Designing a nanobody against an Anaerobiospirillum HMA2 domain protein

How does a binder cover a surface where greasy and polar side chains lie close together? This site, on an HMA2 domain-containing protein from Anaerobiospirillum, mixes leucine, isoleucine, valine and proline with threonine, serine, glutamate and histidine. Burying the first group is favorable, but burying the second costs water that may need replacing with hydrogen bonds.

The target: MSLLKSLIPAKTKANYIVSQVEVASLIPGRLRVICKALKTDADLRRQVEEQLQSVGAISSYKINDITGSVLIHYETEKVSKDKFLTELLLLAHEKLHKARA

The starting nanobody: QVQLQESGGGSVQPGGSLTLSCAASGYTSSFFAMGWFRQAPGKENEGVAAISADGGKTTYADSVKGRFTISRDNAKDTVYLRMNSLKPEDTAIYYCASGFSPTLSSDDWYYWGQGTQVTVSS

This is the structural model for those sequences.
């Protein structure tokens, strides 16, 4: 079973995802990550799209399968309604801040 | 780990003023919305004021509008609550918090300080 399936707790999913990506940028309402596996793994691309589409707070996303870039726009006022997105953003922020230290 | 530390609490007479500060560490200052909450003994946590990450949006509880002002200095990673015309009803422990949007619902906030006591009495 993929780690992106709904049976896995939101915090566990977010932690795994952040461990697998480079956080390229993060500002309020916009997150960009790089996942090189997306360049060659069509099944992973499909799974990522399913997860992103299930998150009501995400207003749009774009996956670039040439570069592995995922650009996510989200509504800051809705983040608290989705535990996965909440944990993802907290962990991504920690990772980006740690990389800049 | 994001860490928040409040300061500036104390005792004042009714009608007095205090300014609370919240120093933040462990994060990029322009990412989080910031807020002030308070809790009096035996009462539920109450949102007081909140400010968006860029400072462009503020929200106040009706009980403090016109008396309290929230502000932030992102270069110093610091958030302020200027409290004027203080009343005995403002007596509480005041907590600084960070989250994603400037709401007054405590469930929307993720990092919390330890609190600073404000006491308003004659």

Numbering runs sequentially along each chain, with no antibody scheme, and all changes are in the nanobody. Every structure and binding effect here comes from computation, and none has been measured. Each mutant is made from the current lead, at first the starting nanobody, and compared with it.

1. What is the predicted consequence of F100D/S101D? In CDR3, Phe100 rests against the target's Val79, Leu89 and Leu90, and Ser101 against its Glu77. Predicted binding is greatly reduced, and no reliable pose emerges. One aspartate would put charge into a greasy patch and the other would face a like charge, so either could be responsible.

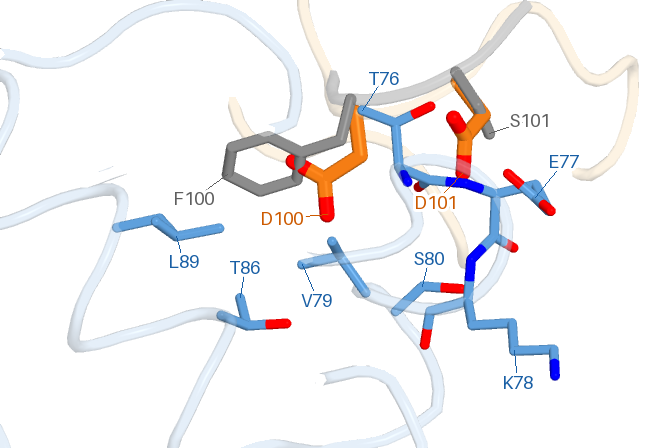
F100D/S101D laid onto the earlier pose near the target's Glu77, Val79 and Leu89, with old side chains gray, new ones orange and target residues blue. Here and below, any dashes link polar atoms that lie close in one sampled model; the description keeps to bonds found in a majority of the models.

2. Does G26V/F31L enhance binding? In CDR1, Gly26 grazes the target's His93 and His97, while Phe31 lies against its Leu26, Ile27, Pro28 and His93. No, it reduces predicted binding, and the nanobody's placement becomes uncertain. Leucine is hydrophobic but lacks the ring's broad face, and valine may restrict a backbone that glycine leaves free.

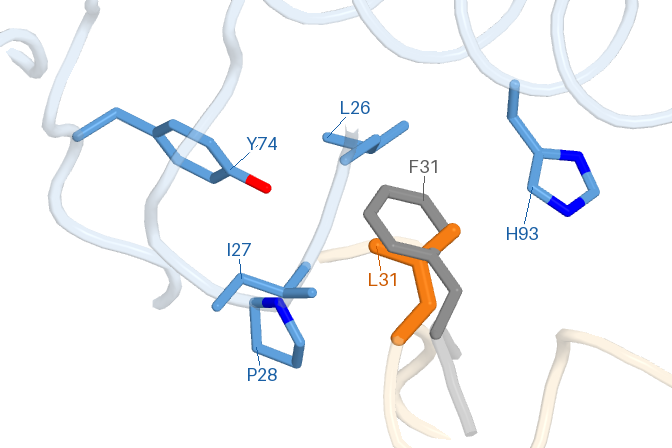
F31L beside the target's Leu26, Ile27, Pro28 and His93.

3. What happens to affinity with F31R/Y110P? Phe31 covers the target's patch around Pro28, and Tyr110 in CDR3 lies on its Thr86 and Leu90. Predicted affinity falls steeply, with no dependable pose. Two aromatic rings go at once, arginine brings charge to a largely nonpolar surface, and proline may distort the loop.

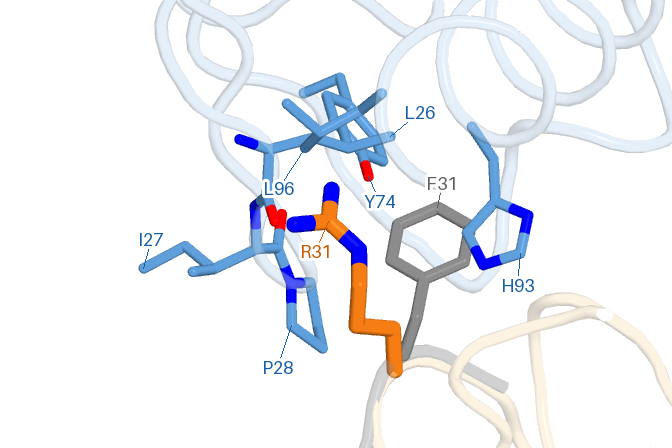
F31R laid onto the earlier pose by the target's Leu26, Ile27, Pro28 and His93.

4. How does T28K/Y110W affect binding? Thr28 in CDR1 brushes the target's His93 and His97, and Tyr110 meets its Thr86 and Leu90. Binding is predicted to be much weaker, and the complex cannot be modelled with confidence. Tryptophan may be too bulky here, or lysine may sit poorly by the histidines.

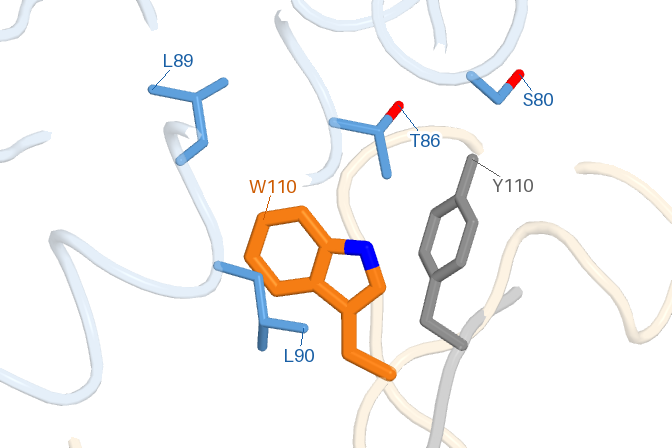
Y110W near the target's Thr86, Leu89 and Leu90.

5. Does S101A/D108G strengthen binding? In CDR3, Ser101 touches the target's Glu77, and Asp108 hydrogen-bonds to its Ser80. Yes, it enhances predicted binding, and this mutant becomes the current lead. Ala101 still meets Glu77, while Gly108 only skims Ser80, so the hydrogen bond appears dispensable. Shedding polar groups may make this edge cheaper to bury, but neither change can be credited alone.

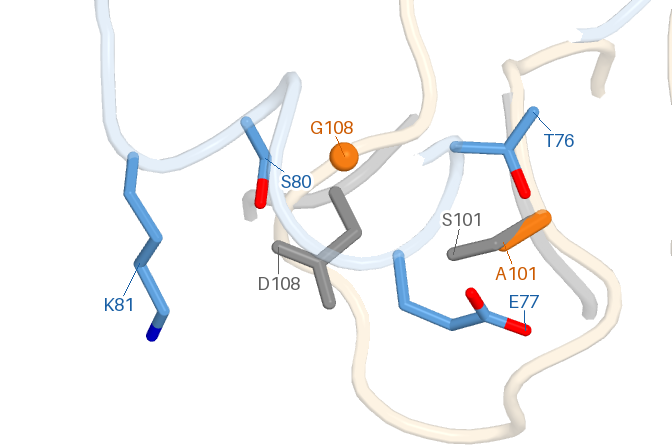
S101A/D108G near the target's Thr76, Glu77 and Ser80.

6. What happens to affinity when A53S is introduced? Ala53 in CDR2 makes only glancing contact with the target's Pro28. Predicted affinity holds about steady, and the current lead stays. Serine touches Pro28 just as lightly, which suggests that a hydroxyl at this margin neither gains nor costs much.

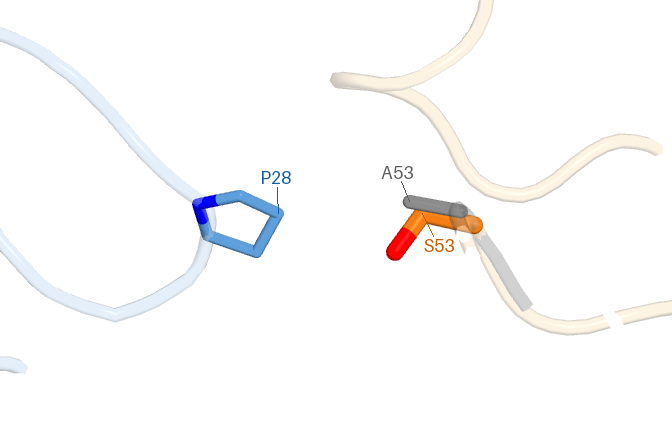
A53S beside the target's Pro28.

7. What follows for binding from F31Y/G108V? Phe31 sits against the target's Leu26, Ile27, Pro28 and His93, and Gly108 just reaches its Ser80. Predicted binding drops sharply, and no trustworthy pose is found. Tyrosine keeps the ring, but its hydroxyl may lack room or a partner. Valine could equally be crowding CDR3.

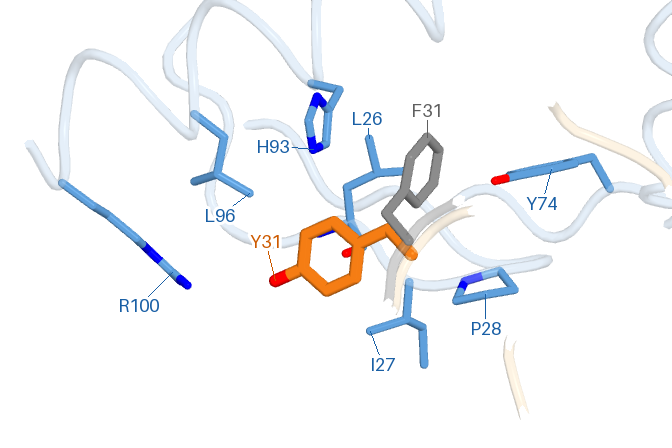
F31Y among the target's Leu26, Ile27, Pro28, Tyr74 and His93.

8. Does T28R/F31I improve binding? In the current lead, the backbone of Thr28 hydrogen-bonds to the target's His93, which Phe31 touches along with the Leu26 to Pro28 stretch. No, predicted binding is far weaker, and the pose is unresolved. Branched isoleucine may be a poor substitute for a flat ring, and a long, charged arginine could disturb the backbone bond.

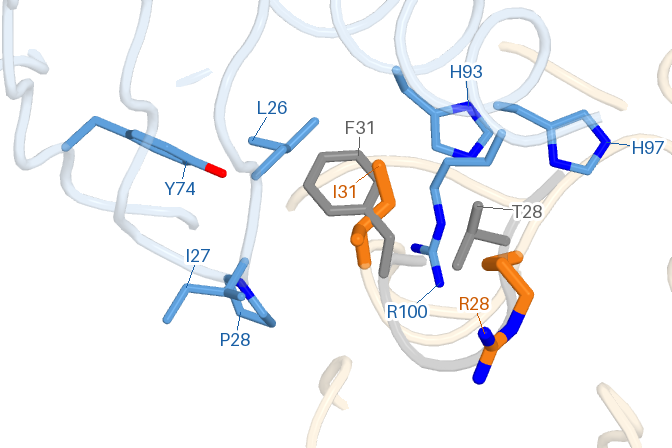
T28R/F31I near the target's Leu26, Ile27, Pro28, His93 and His97.

9. Where does affinity go with A101Q/Y110L? Ala101 lies against the target's Glu77, and Tyr110 against its Thr86 and Leu90. Predicted affinity falls a long way, leaving no convincing pose. Glutamine may be too long for alanine's place, and leucine may cover less of the helix than tyrosine does.

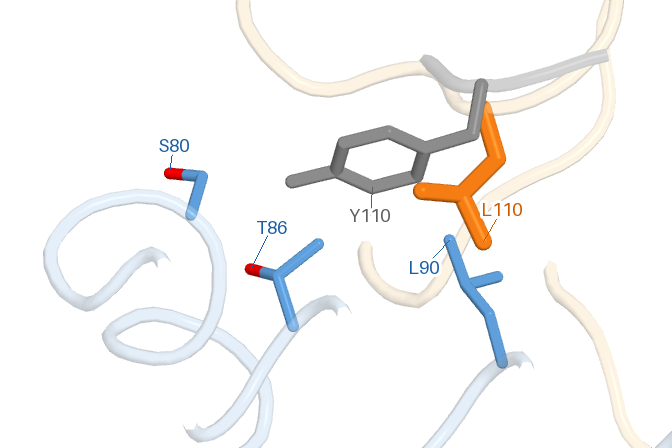
Y110L laid onto the earlier pose by the target's Ser80, Thr86 and Leu90.

10. What is the binding consequence of T28G/A53S? Thr28 bonds through its backbone to the target's His93, and Ala53 grazes its Pro28. Predicted binding is enhanced, and both changes pass into the current lead. Gly28 keeps the hydrogen bond, and Ser53 stays at the margin. The nanobody's Gln1 now reaches the target's Glu94, and its Tyr27 reaches His97. Since A53S alone makes little difference, glycine is the likelier cause, perhaps by letting CDR1 settle against the helix.

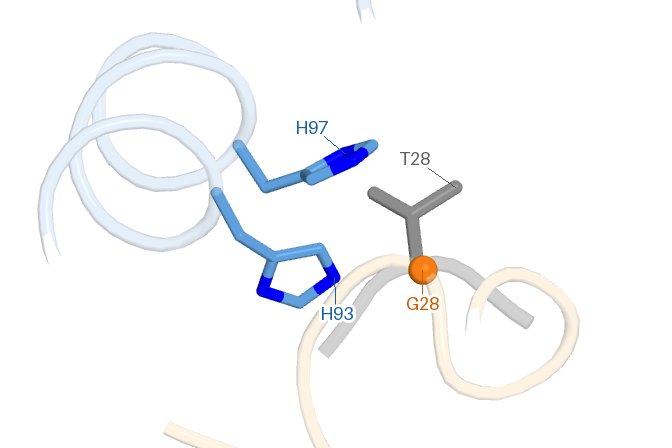
T28G beside the target's His93 and His97.

11. Does F32T/Y110V enhance binding? Phe32 in CDR1 leans on the target's His93, and Tyr110 on its Thr86 and Leu90. No, it greatly reduces predicted binding, and the nanobody has no settled placement. Swapping both rings for short, branched side chains probably leaves too much of this helix uncovered.

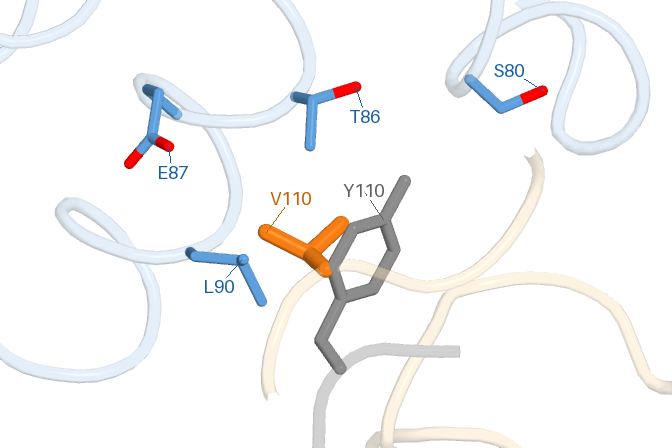
Y110V near the target's Thr86, Glu87 and Leu90.

12. What happens to affinity with Y27F/Y110G? Tyr27 touches the target's His97, while Tyr110 covers its Thr86 and Leu90. Predicted affinity falls heavily, without a credible pose. Losing the whole side chain at 110 seems the larger disturbance, though the missing hydroxyl at 27 cannot be ruled out.

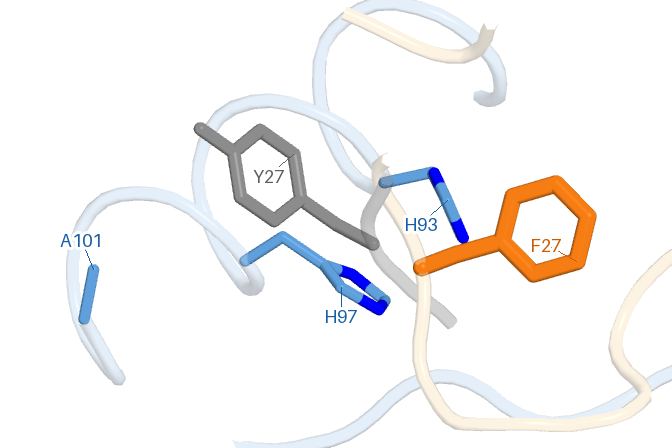
Y27F near the target's His93, His97 and Ala101.

13. How does binding respond to F32W/Y110V? Phe32 contacts the target's His93, and Tyr110 its Thr86 and Leu90. Predicted binding is reduced. Trp32 spans Leu90 and His93, but Val110 touches only Leu90, and the nanobody's Tyr111 loses that leucine. The nanobody's Tyr27 gains the target's Ala101, and its own Ala101 gains the target's Thr76. This mutant fares less badly than F32T/Y110V, so with valine at 110, a large ring appears to suit position 32 better than threonine.

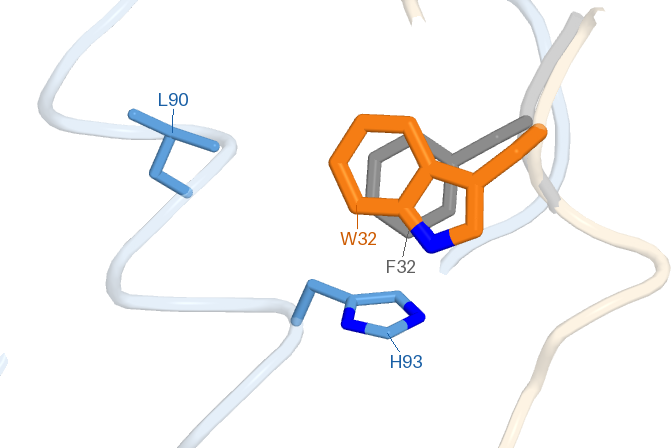
F32W beside the target's Leu90 and His93.

14. Does S29F strengthen binding? Ser29 in CDR1 has no lasting contact with the target. Yes, it enhances predicted binding, and S29F joins the current lead. Phe29 makes no lasting contact either. The nanobody's Ala101 gains the target's Thr76, while Gln1 and Tyr27 lose the target's Glu94 and His97. The contacts do not explain the gain, though the ring might help shape CDR1 from within.

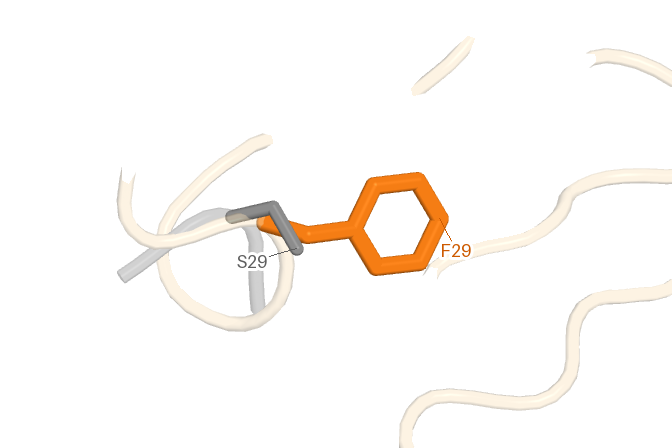
S29F, with no target residue close enough to be drawn.

15. What happens to affinity when F31N is introduced? Phe31 still lies across the target's Leu26, Ile27, Pro28 and His93. Predicted affinity falls sharply, and no reliable pose remains. This change comes alone, so the loss belongs to position 31. A small polar amide presumably cannot replace the ring on this mostly hydrophobic patch.

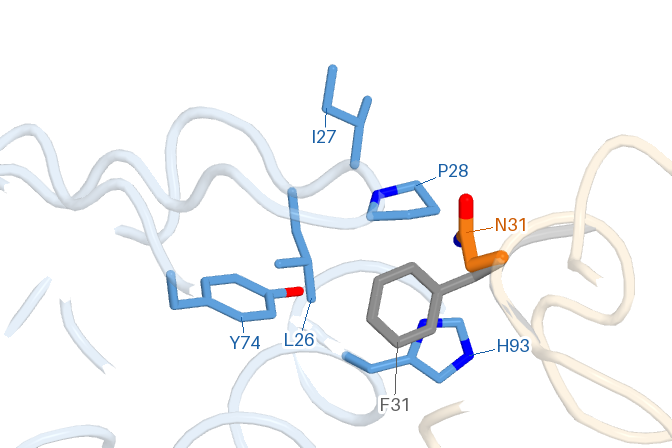
F31N laid onto the earlier pose by the target's Leu26, Ile27, Pro28 and His93.

16. What does G26Q/Y111V do to binding? Gly26 lightly touches the target's His97, and Tyr111 in CDR3 rests on its Leu90. Predicted binding is greatly reduced. Neither Gln26 nor Val111 keeps steady contact with the target, although the nanobody's Tyr27 regains His97. Valine is probably too short to reach Leu90, but the loss of glycine's flexibility may also count.

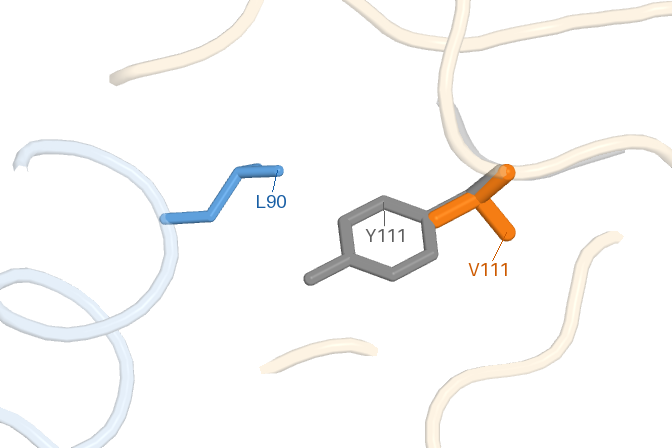
Y111V near the target's Leu90.

Which design comes out best? It is mutant 14, which carries T28G/S29F/A53S/S101A/D108G. It is predicted to bind far better than the starting nanobody, with moderate confidence in the modelled interface.

Its sequence: QVQLQESGGGSVQPGGSLTLSCAASGYGFSFFAMGWFRQAPGKENEGVAAISSDGGKTTYADSVKGRFTISRDNAKDTVYLRMNSLKPEDTAIYYCASGFAPTLSSDGWYYWGQGTQVTVSS

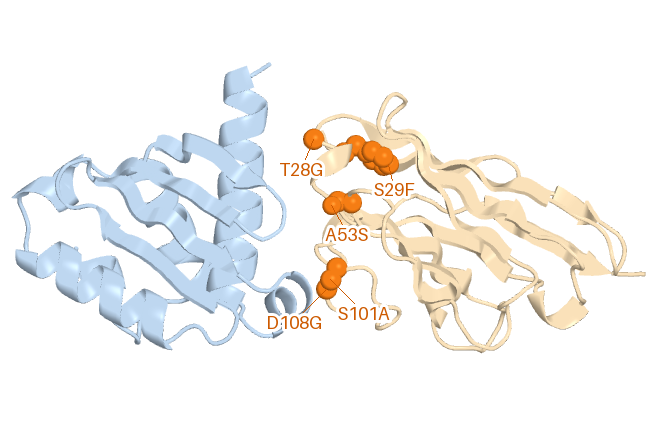
The final complex, with the target pale blue, the nanobody pale orange and side chains that differ from the start as orange spheres.

What does this target want from a binder? The predictions favor aromatic rings over its hydrophobic surface. The nanobody's Phe31 covers the target's Leu26, Ile27, Pro28 and His93, and Phe32 bridges Leu90 and His93. In CDR3, Phe100 lies on the target's Val79, Thr86, Leu89 and Leu90, Tyr110 on Thr86 and Leu90, and Tyr111 on Leu90. The evidence is firmest for Phe31, the only one of these changed alone.

Around that core, the predictions favor small residues in the nanobody: glycine at 28, whose backbone bonds to the target's His93, and alanine at 101, by the target's Thr76 and Glu77, together with glycine at 108. They also favor phenylalanine at 29, away from the interface, while position 53 accepts alanine or serine. They disfavor charged, polar or shorter replacements for the core rings. Even F31Y and Y110W appear only in mutants predicted to bind much more weakly, as do longer side chains at 28, 101 and 108, though accompanying changes may share the blame.